The target is a helix-turn-helix protein from Bacillales.

Target sequence: MDLRFGRCRLPEHLNRLKMSQSEFAIRLGVSKSMVSQYMTGEKKFSLLKAKIAADILGIHIEDLYEWVLFKNGKR

Starting nanobody, numbered sequentially along the chain: QVQLQESGGGLVQPGGSLRLSCAASGSTSSINQMGWYRQVPGKERELVATITRYGITGFADSARGRFTISRGNAKNTVYLQMNNLKPEDTAVYYCWSWTARGGTTDTWGQGTQVTVSS

Predicted structure:
Amino acid sequence: MDLRFGRCRLPEHLNRLKMSQSEFAIRLGVSKSMVSQYMTGEKKFSLLKAKIAADILGIHIEDLYEWVLFKNGKR
Amino acid sequence: QVQLQESGGGLVQPGGSLRLSCAASGSTSSINQMGWYRQVPGKERELVATITRYGITGFADSARGRFTISRGNAKNTVYLQMNNLKPEDTAVYYCWSWTARGGTTDTWGQGTQVTVSS
Repeated sequence: MDLRFGRCRLPEHLNRLKMSQSEFAIRLGVSKSMVSQYMTGEKKFSLLKAKIAADILGIHIEDLYEWVLFKNGKR
Repeated sequence: QVQLQESGGGLVQPGGSLRLSCAASGSTSSINQMGWYRQVPGKERELVATITRYGITGFADSARGRFTISRGNAKNTVYLQMNNLKPEDTAVYYCWSWTARGGTTDTWGQGTQVTVSS
């Protein structure tokens, strides 16, 4: 059994708050391209950035992602 | 509840500088971000600069390189230093605070006028 990152939930949270990617980037202190990379999963939030992002979005850190439990199969 | 009091607005010539101050009072321990928005009549408010409780700053493109944002020693006061001001910076500037969790938690000041004119 392996725990894996699922989909980044940033799109839902930004939509809920009616907050643009540009505004979120400013508030988080990163580039708009970095926000896009978080949303696509090309980059993962570091723990420190995740804490700041969660505070901005009014969520818990674990709410930034879906979490997938992956079961190893036998061959 | 949080209350915000702005000061430091005024009239300045192009190329000049102004320093805006915002003092927060009330339930300030729950504030996780503060900053400045500005509004020109007939347009939506726009975010200018922010600072988190951890000191991380962010700036709109229009402000980057000309404005700085900082906190006072007591952390309940935020300053916006505006340098090399241009006529397009003319607006009402609002101090803003954001509280984490527990619903919609924006708090706004009453605004201070900044006018950049020769």

Every structure and binding outcome described here comes from prediction rather than measurement.

## Trial 1: Q33M and G58L

Q33M with G58L is predicted to render the binder far less potent at binding the target. In the parent sequence, the best design so far, Q33 in CDR1 lies against target R27 and hydrogen-bonds to its backbone, while G58 in CDR2 grazes target I26. The variant has no reliable pose. Methionine cannot donate that bond and leucine may crowd the interface, so either mutation could be responsible. Neither is kept.

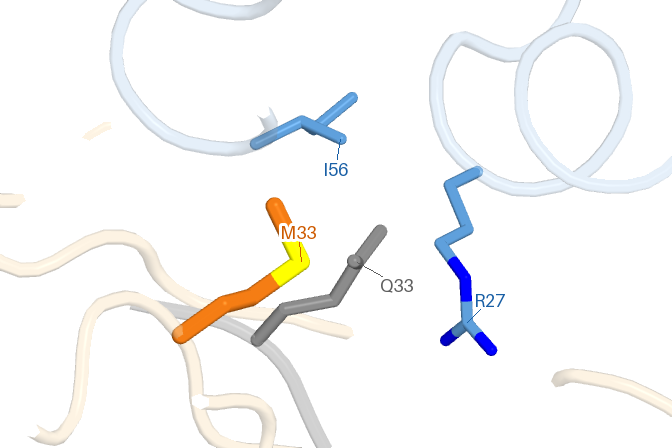
Q33M near target R27 and I56, with the old side chain in gray, the new one in orange and target residues in blue. Throughout, dashed lines are the polar contacts of just the one model drawn; only those that persist from model to model count as bonds in the text.

## Trial 2: I56V and F59L

If I56V and F59L are introduced, predicted binding is essentially unchanged. Both smaller CDR2 side chains do what their predecessors do: V56 rests against target I52, and L59 just reaches target I26. Binder N32 gains a hydrogen bond to target D55 without a net benefit, and the parent sequence stands.

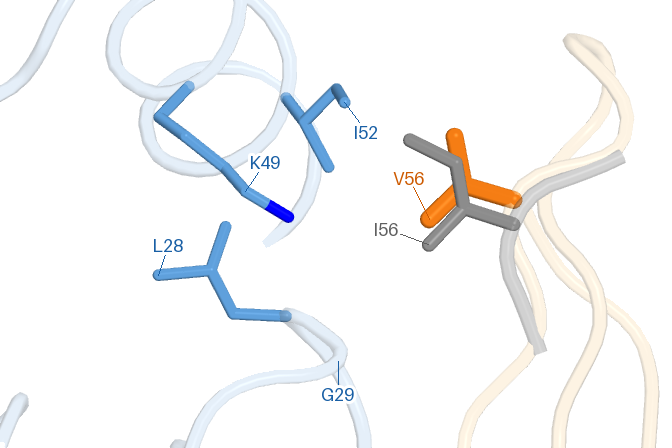
I56V with target L28, G29, K49 and I52.

## Trial 3: W98M

Variant W98M gives a loss in predicted affinity. In CDR3, W98 contacts target I56 and hydrogen-bonds to the target backbone at D55 and I56. Methionine preserves the nonpolar contact but has no ring NH to donate a hydrogen bond, which may explain the loss. The binder keeps W98.

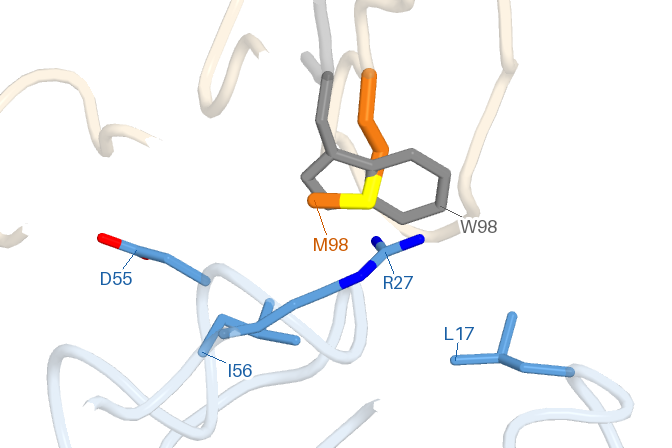
W98M with target L17, R27, D55 and I56.

## Trial 4: Y54L and I56W

Together, Y54L and I56W make the binder less potent in the prediction. Binder Y54 only skims target K51, I52 and D55, whereas L54 presses against K51 and D55 and bonds to D55 through its backbone. Binder W56 retains the contact with target I52, adds L28, and hydrogen-bonds to the backbone of R27 and L28.

However, the pose shifts, breaking the hydrogen bonds from binder Q33 to target R27 and from binder W98 to target I56. The new contacts apparently fail to repay those displaced, and both mutations are dropped.

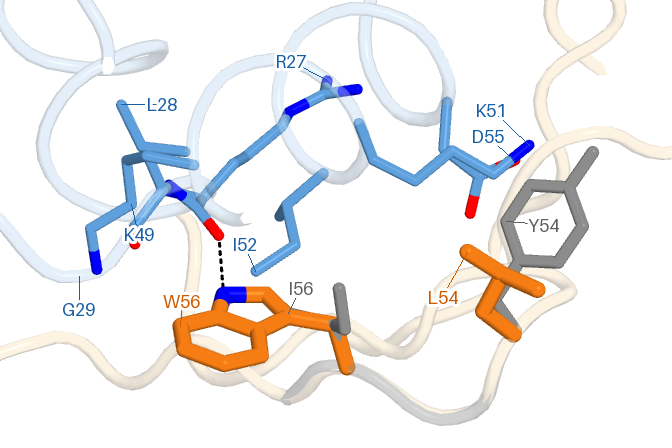
I56W and Y54L near target R27, L28, K51, I52 and D55, with the old binder laid onto the new pose.

## Trial 5: Y54F

If Y54F is introduced, the predicted verdict is improvement. Without the tyrosine hydroxyl, the ring goes from a glancing contact to lying against target D55. Binder N32 also gains a hydrogen bond to D55, binder R53 settles against it, and binder W98 trades its packing against target I56 for L17. Removing the hydroxyl plausibly lets the loops fit more closely around D55. Y54F joins the parent sequence.

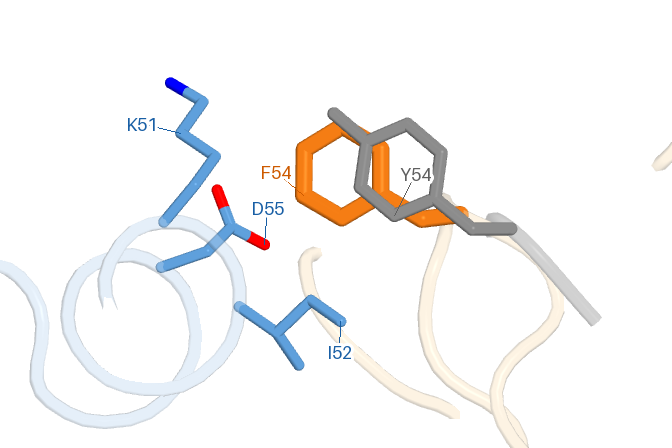
Y54F with target K51, I52 and D55.

## Trial 6: I56D and F59Y

The variant carrying I56D and F59Y shows a large loss in predicted affinity. Binder I56 leans on target I52, but D56 finds no stable partner, while binder position 59 remains marginal to target I26. The pose moves, and binder N32 loses its hydrogen bonds to target D55. A charge beside a nonpolar surface is a likely cost, though the pair does not isolate it. Neither mutation is retained.

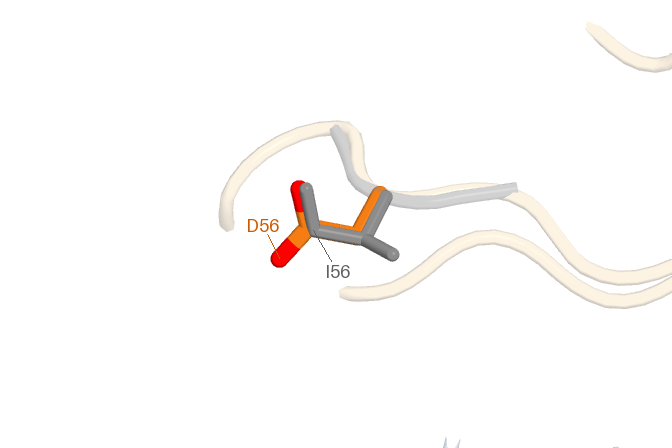
I56D with the old binder laid onto the new pose and no target residue close enough to draw.

## Trial 7: G58Y and A100Q

G58Y with A100Q is expected to leave the binder far less potent. In the parent sequence, binder G58 brushes target I26 and G29, and A100 in CDR3 lightly meets the target stretch from D55 to G58. The variant cannot be placed with confidence. One or both sites may lack room for a larger side chain, and the pair is discarded.

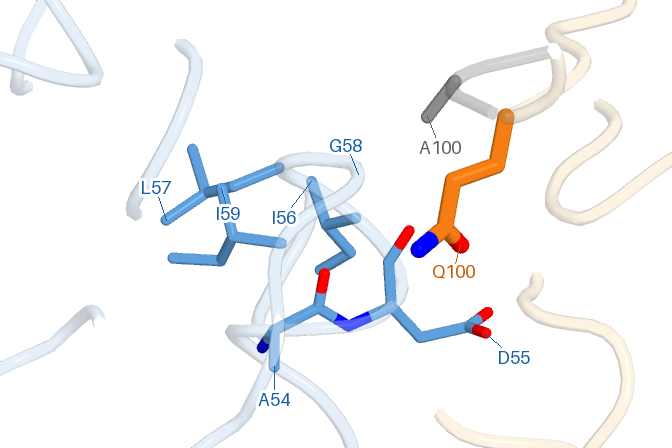
A100Q beside target A54 through I59, with the variant laid onto the earlier design's pose.

## Trial 8: F54R

If F54R is introduced, predicted binding is severely impaired. Arginine might seem a natural partner for target D55, which binder F54 lies against, yet no dependable pose emerges. The neighboring target residues include positive K51 and nonpolar I52, which may suit a neutral ring better than a flexible cation. F54 stays.

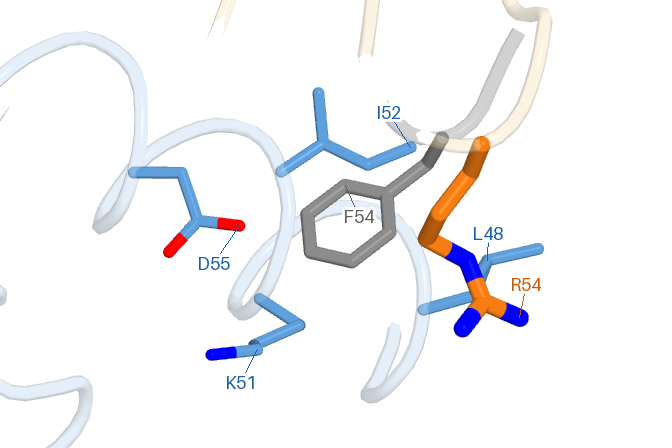
F54R with target L48, K51, I52 and D55.

## Trial 9: F54L

Variant F54L brings a steep drop in computed affinity. The ring that covers target D55 is gone, and the binder has no convincing placement. Since leucine is also nonpolar, hydrophobicity alone seems insufficient here, and the flat aromatic shape probably matters. The parent sequence is unchanged.

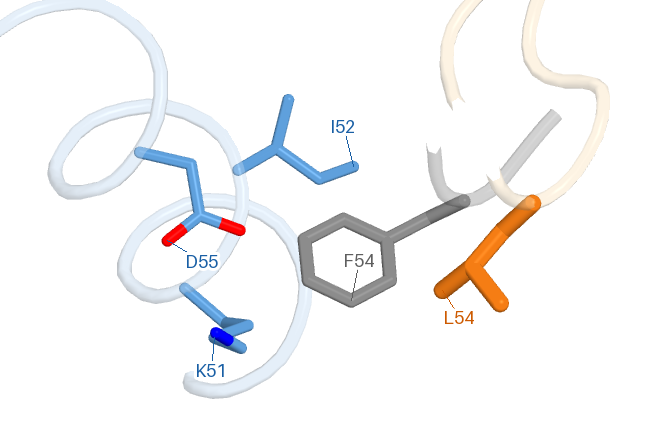
F54L with target K51, I52 and D55.

## Trial 10: F54I and T57R

F54I and T57R together render the binder much less potent, as modelled. Binder I54 meets target L48 instead of D55, and binder R57, like the threonine before it, hardly reaches target G29. Target D55 also loses its packing with binder R53 and its backbone bond to binder N32. This fits a need for the ring, although T57R may contribute. Both mutations are set aside.

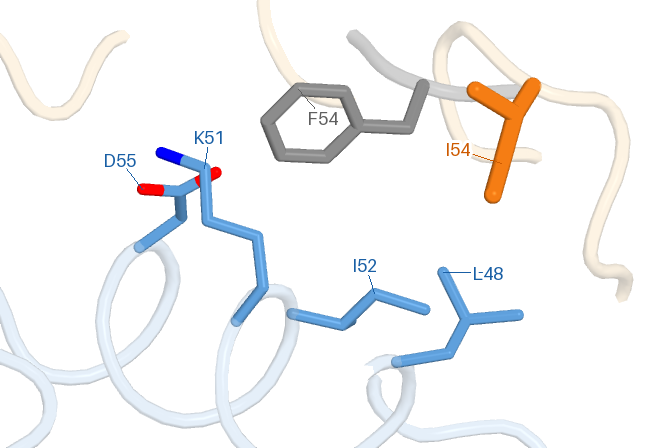
F54I with target L48, K51, I52 and D55.

## Trial 11: N32H and R53Q

With N32H and R53Q introduced, the predicted verdict is impairment. Binder N32 hydrogen-bonds to both the side chain and backbone of target D55, and binder R53 forms a salt bridge with it. H32 keeps contact without those bonds, neutral Q53 scarcely reaches D55, and binder F54 loses its hold there too. Weaker engagement of this aspartate is the likely cause, and neither mutation carries forward.

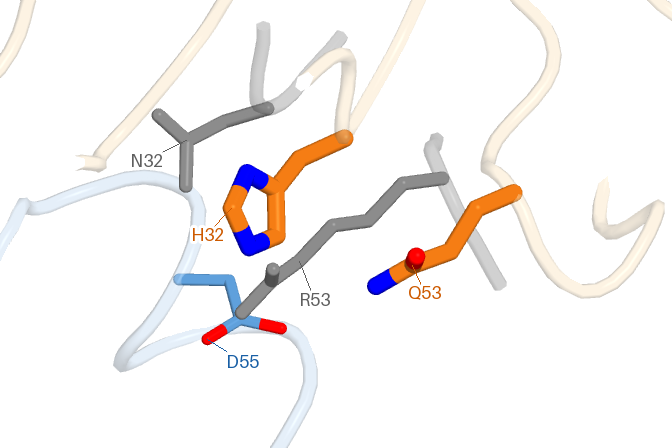
N32H and R53Q with target D55.

## Trial 12: F54W

Variant F54W lowers predicted affinity. Where phenylalanine lies against target D55, tryptophan hydrogen-bonds to it and rests on target K51, but binder R53 loses its packing against D55. The setback is milder than with leucine or arginine, suggesting that an aromatic ring helps but a larger one disturbs its neighbor. The parent sequence keeps F54.

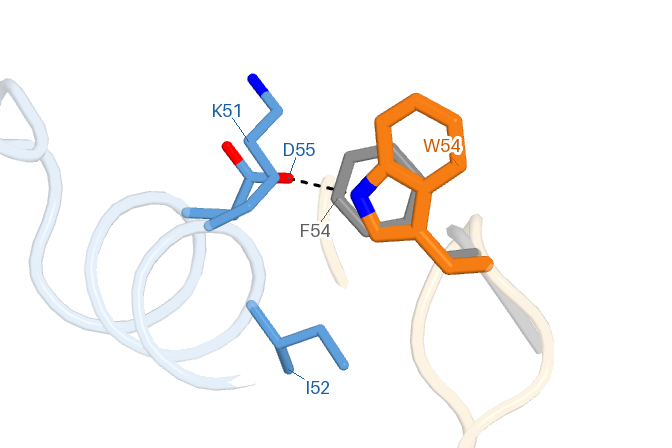
F54W with target K51, I52 and D55.

## Trial 13: F54L and W98Y

F54L combined with W98Y is predicted to make the binder far less potent. In the parent sequence, F54 covers target D55, while W98 spans target L17, M19 and R27 and bonds to the backbone of target I56. The variant has no trustworthy pose. Because F54L alone already causes a large loss, this trial says little about W98Y. Neither is adopted.

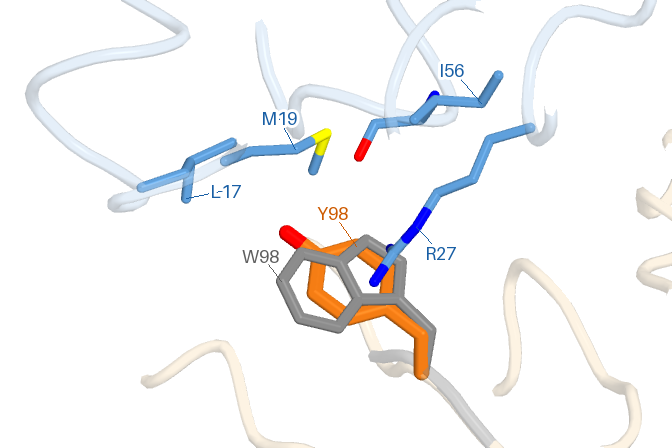
W98Y near target L17, M19, R27 and I56, with the variant laid onto the earlier design's pose.

## Trial 14: N32S and I56T

If N32S and I56T are introduced, predicted binding improves. Binder S32 stays against target D55 without asparagine's hydrogen bonds, and binder T56 exchanges isoleucine's firm contact with target I52 for light ones with L28, K49 and I52. Meanwhile, binder F54 closes onto target I52, and binder R53 no longer sits near the like charge of target K51. Smaller side chains may let these neighbors settle better, but neither mutation can be credited alone. Both enter the parent sequence.

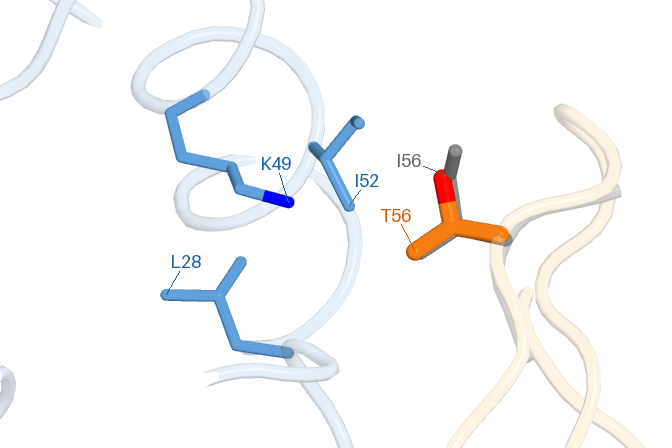
I56T with target L28, K49 and I52.

## Trial 15: Q33M and R53S

The variant with Q33M and R53S suffers a large loss in predicted affinity. Binder M33 contacts target R27 and I56 but lacks glutamine's bond to the R27 backbone. Binder S53 only grazes target D55, so the salt bridge disappears as well. Either missing polar interaction could account for the result, and the parent sequence stands.

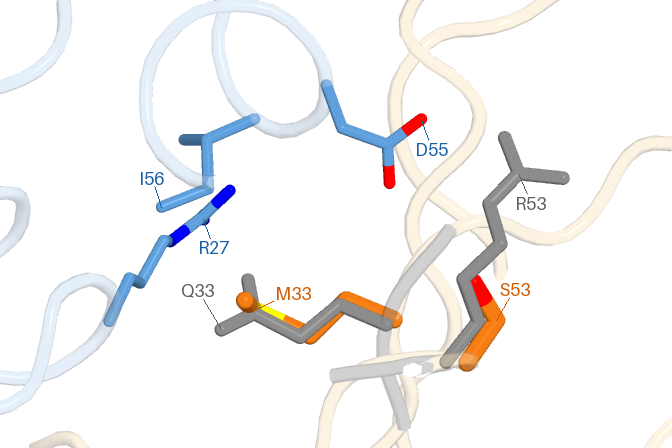
Q33M and R53S with target R27, D55 and I56.

## Trial 16: R53G

R53G is predicted to render the binder far less potent. Arginine lies along target D55 and pairs with its charge, whereas glycine makes no lasting target contact. This single mutation shows that R53 matters, probably through the salt bridge, although glycine may also loosen CDR2. R53 is retained.

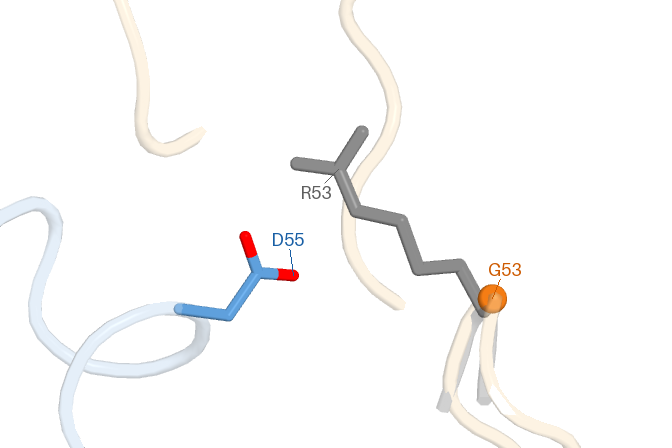
R53G with target D55.

## The final design

The best design carries N32S, Y54F and I56T. Its predicted binding is far better than that of the starting nanobody, and its interface is modelled with moderate confidence.

Final sequence: QVQLQESGGGLVQPGGSLRLSCAASGSTSSISQMGWYRQVPGKERELVATITRFGTTGFADSARGRFTISRGNAKNTVYLQMNNLKPEDTAVYYCWSWTARGGTTDTWGQGTQVTVSS

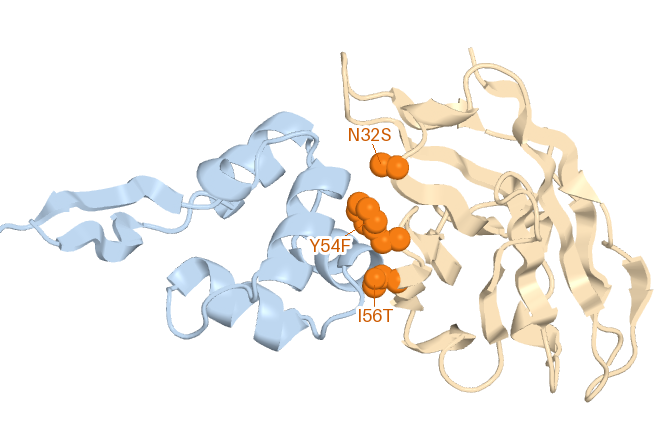
The whole final complex, with the target in pale blue, the binder in pale orange and side chains that differ from the start as orange spheres.

## What this target wants from a binder

The predictions favor a binder that surrounds target D55. Binder R53 and R101 form salt bridges with it, although R101 is never varied and also lies near positive target K51. At binder position 54, phenylalanine is preferred, lying across target K51, I52 and D55. Tyrosine and tryptophan do less well, and leucine and arginine do far worse. Small polar residues at binder positions 32 and 56 are favored as a pair.

A second anchor forms around target R27. Binder Q33 hydrogen-bonds to its backbone, and binder W96 and W98 lie against it. W98 also covers target L17 and M19 and bonds to the backbone of target I56, suggesting a need for a broad ring with a hydrogen-bond donor. Framework residues Y37 and L47, both untested, meet target E23 and I26 respectively.

The predictions argue against removing binder R53 or replacing W98 with methionine. Less certainly, since these occur only in paired mutations, they disfavor methionine at binder position 33, aspartate or tryptophan at 56, and bulky residues at 58. Extra contacts appear to be a poor trade when they disturb the hold on target D55 or R27.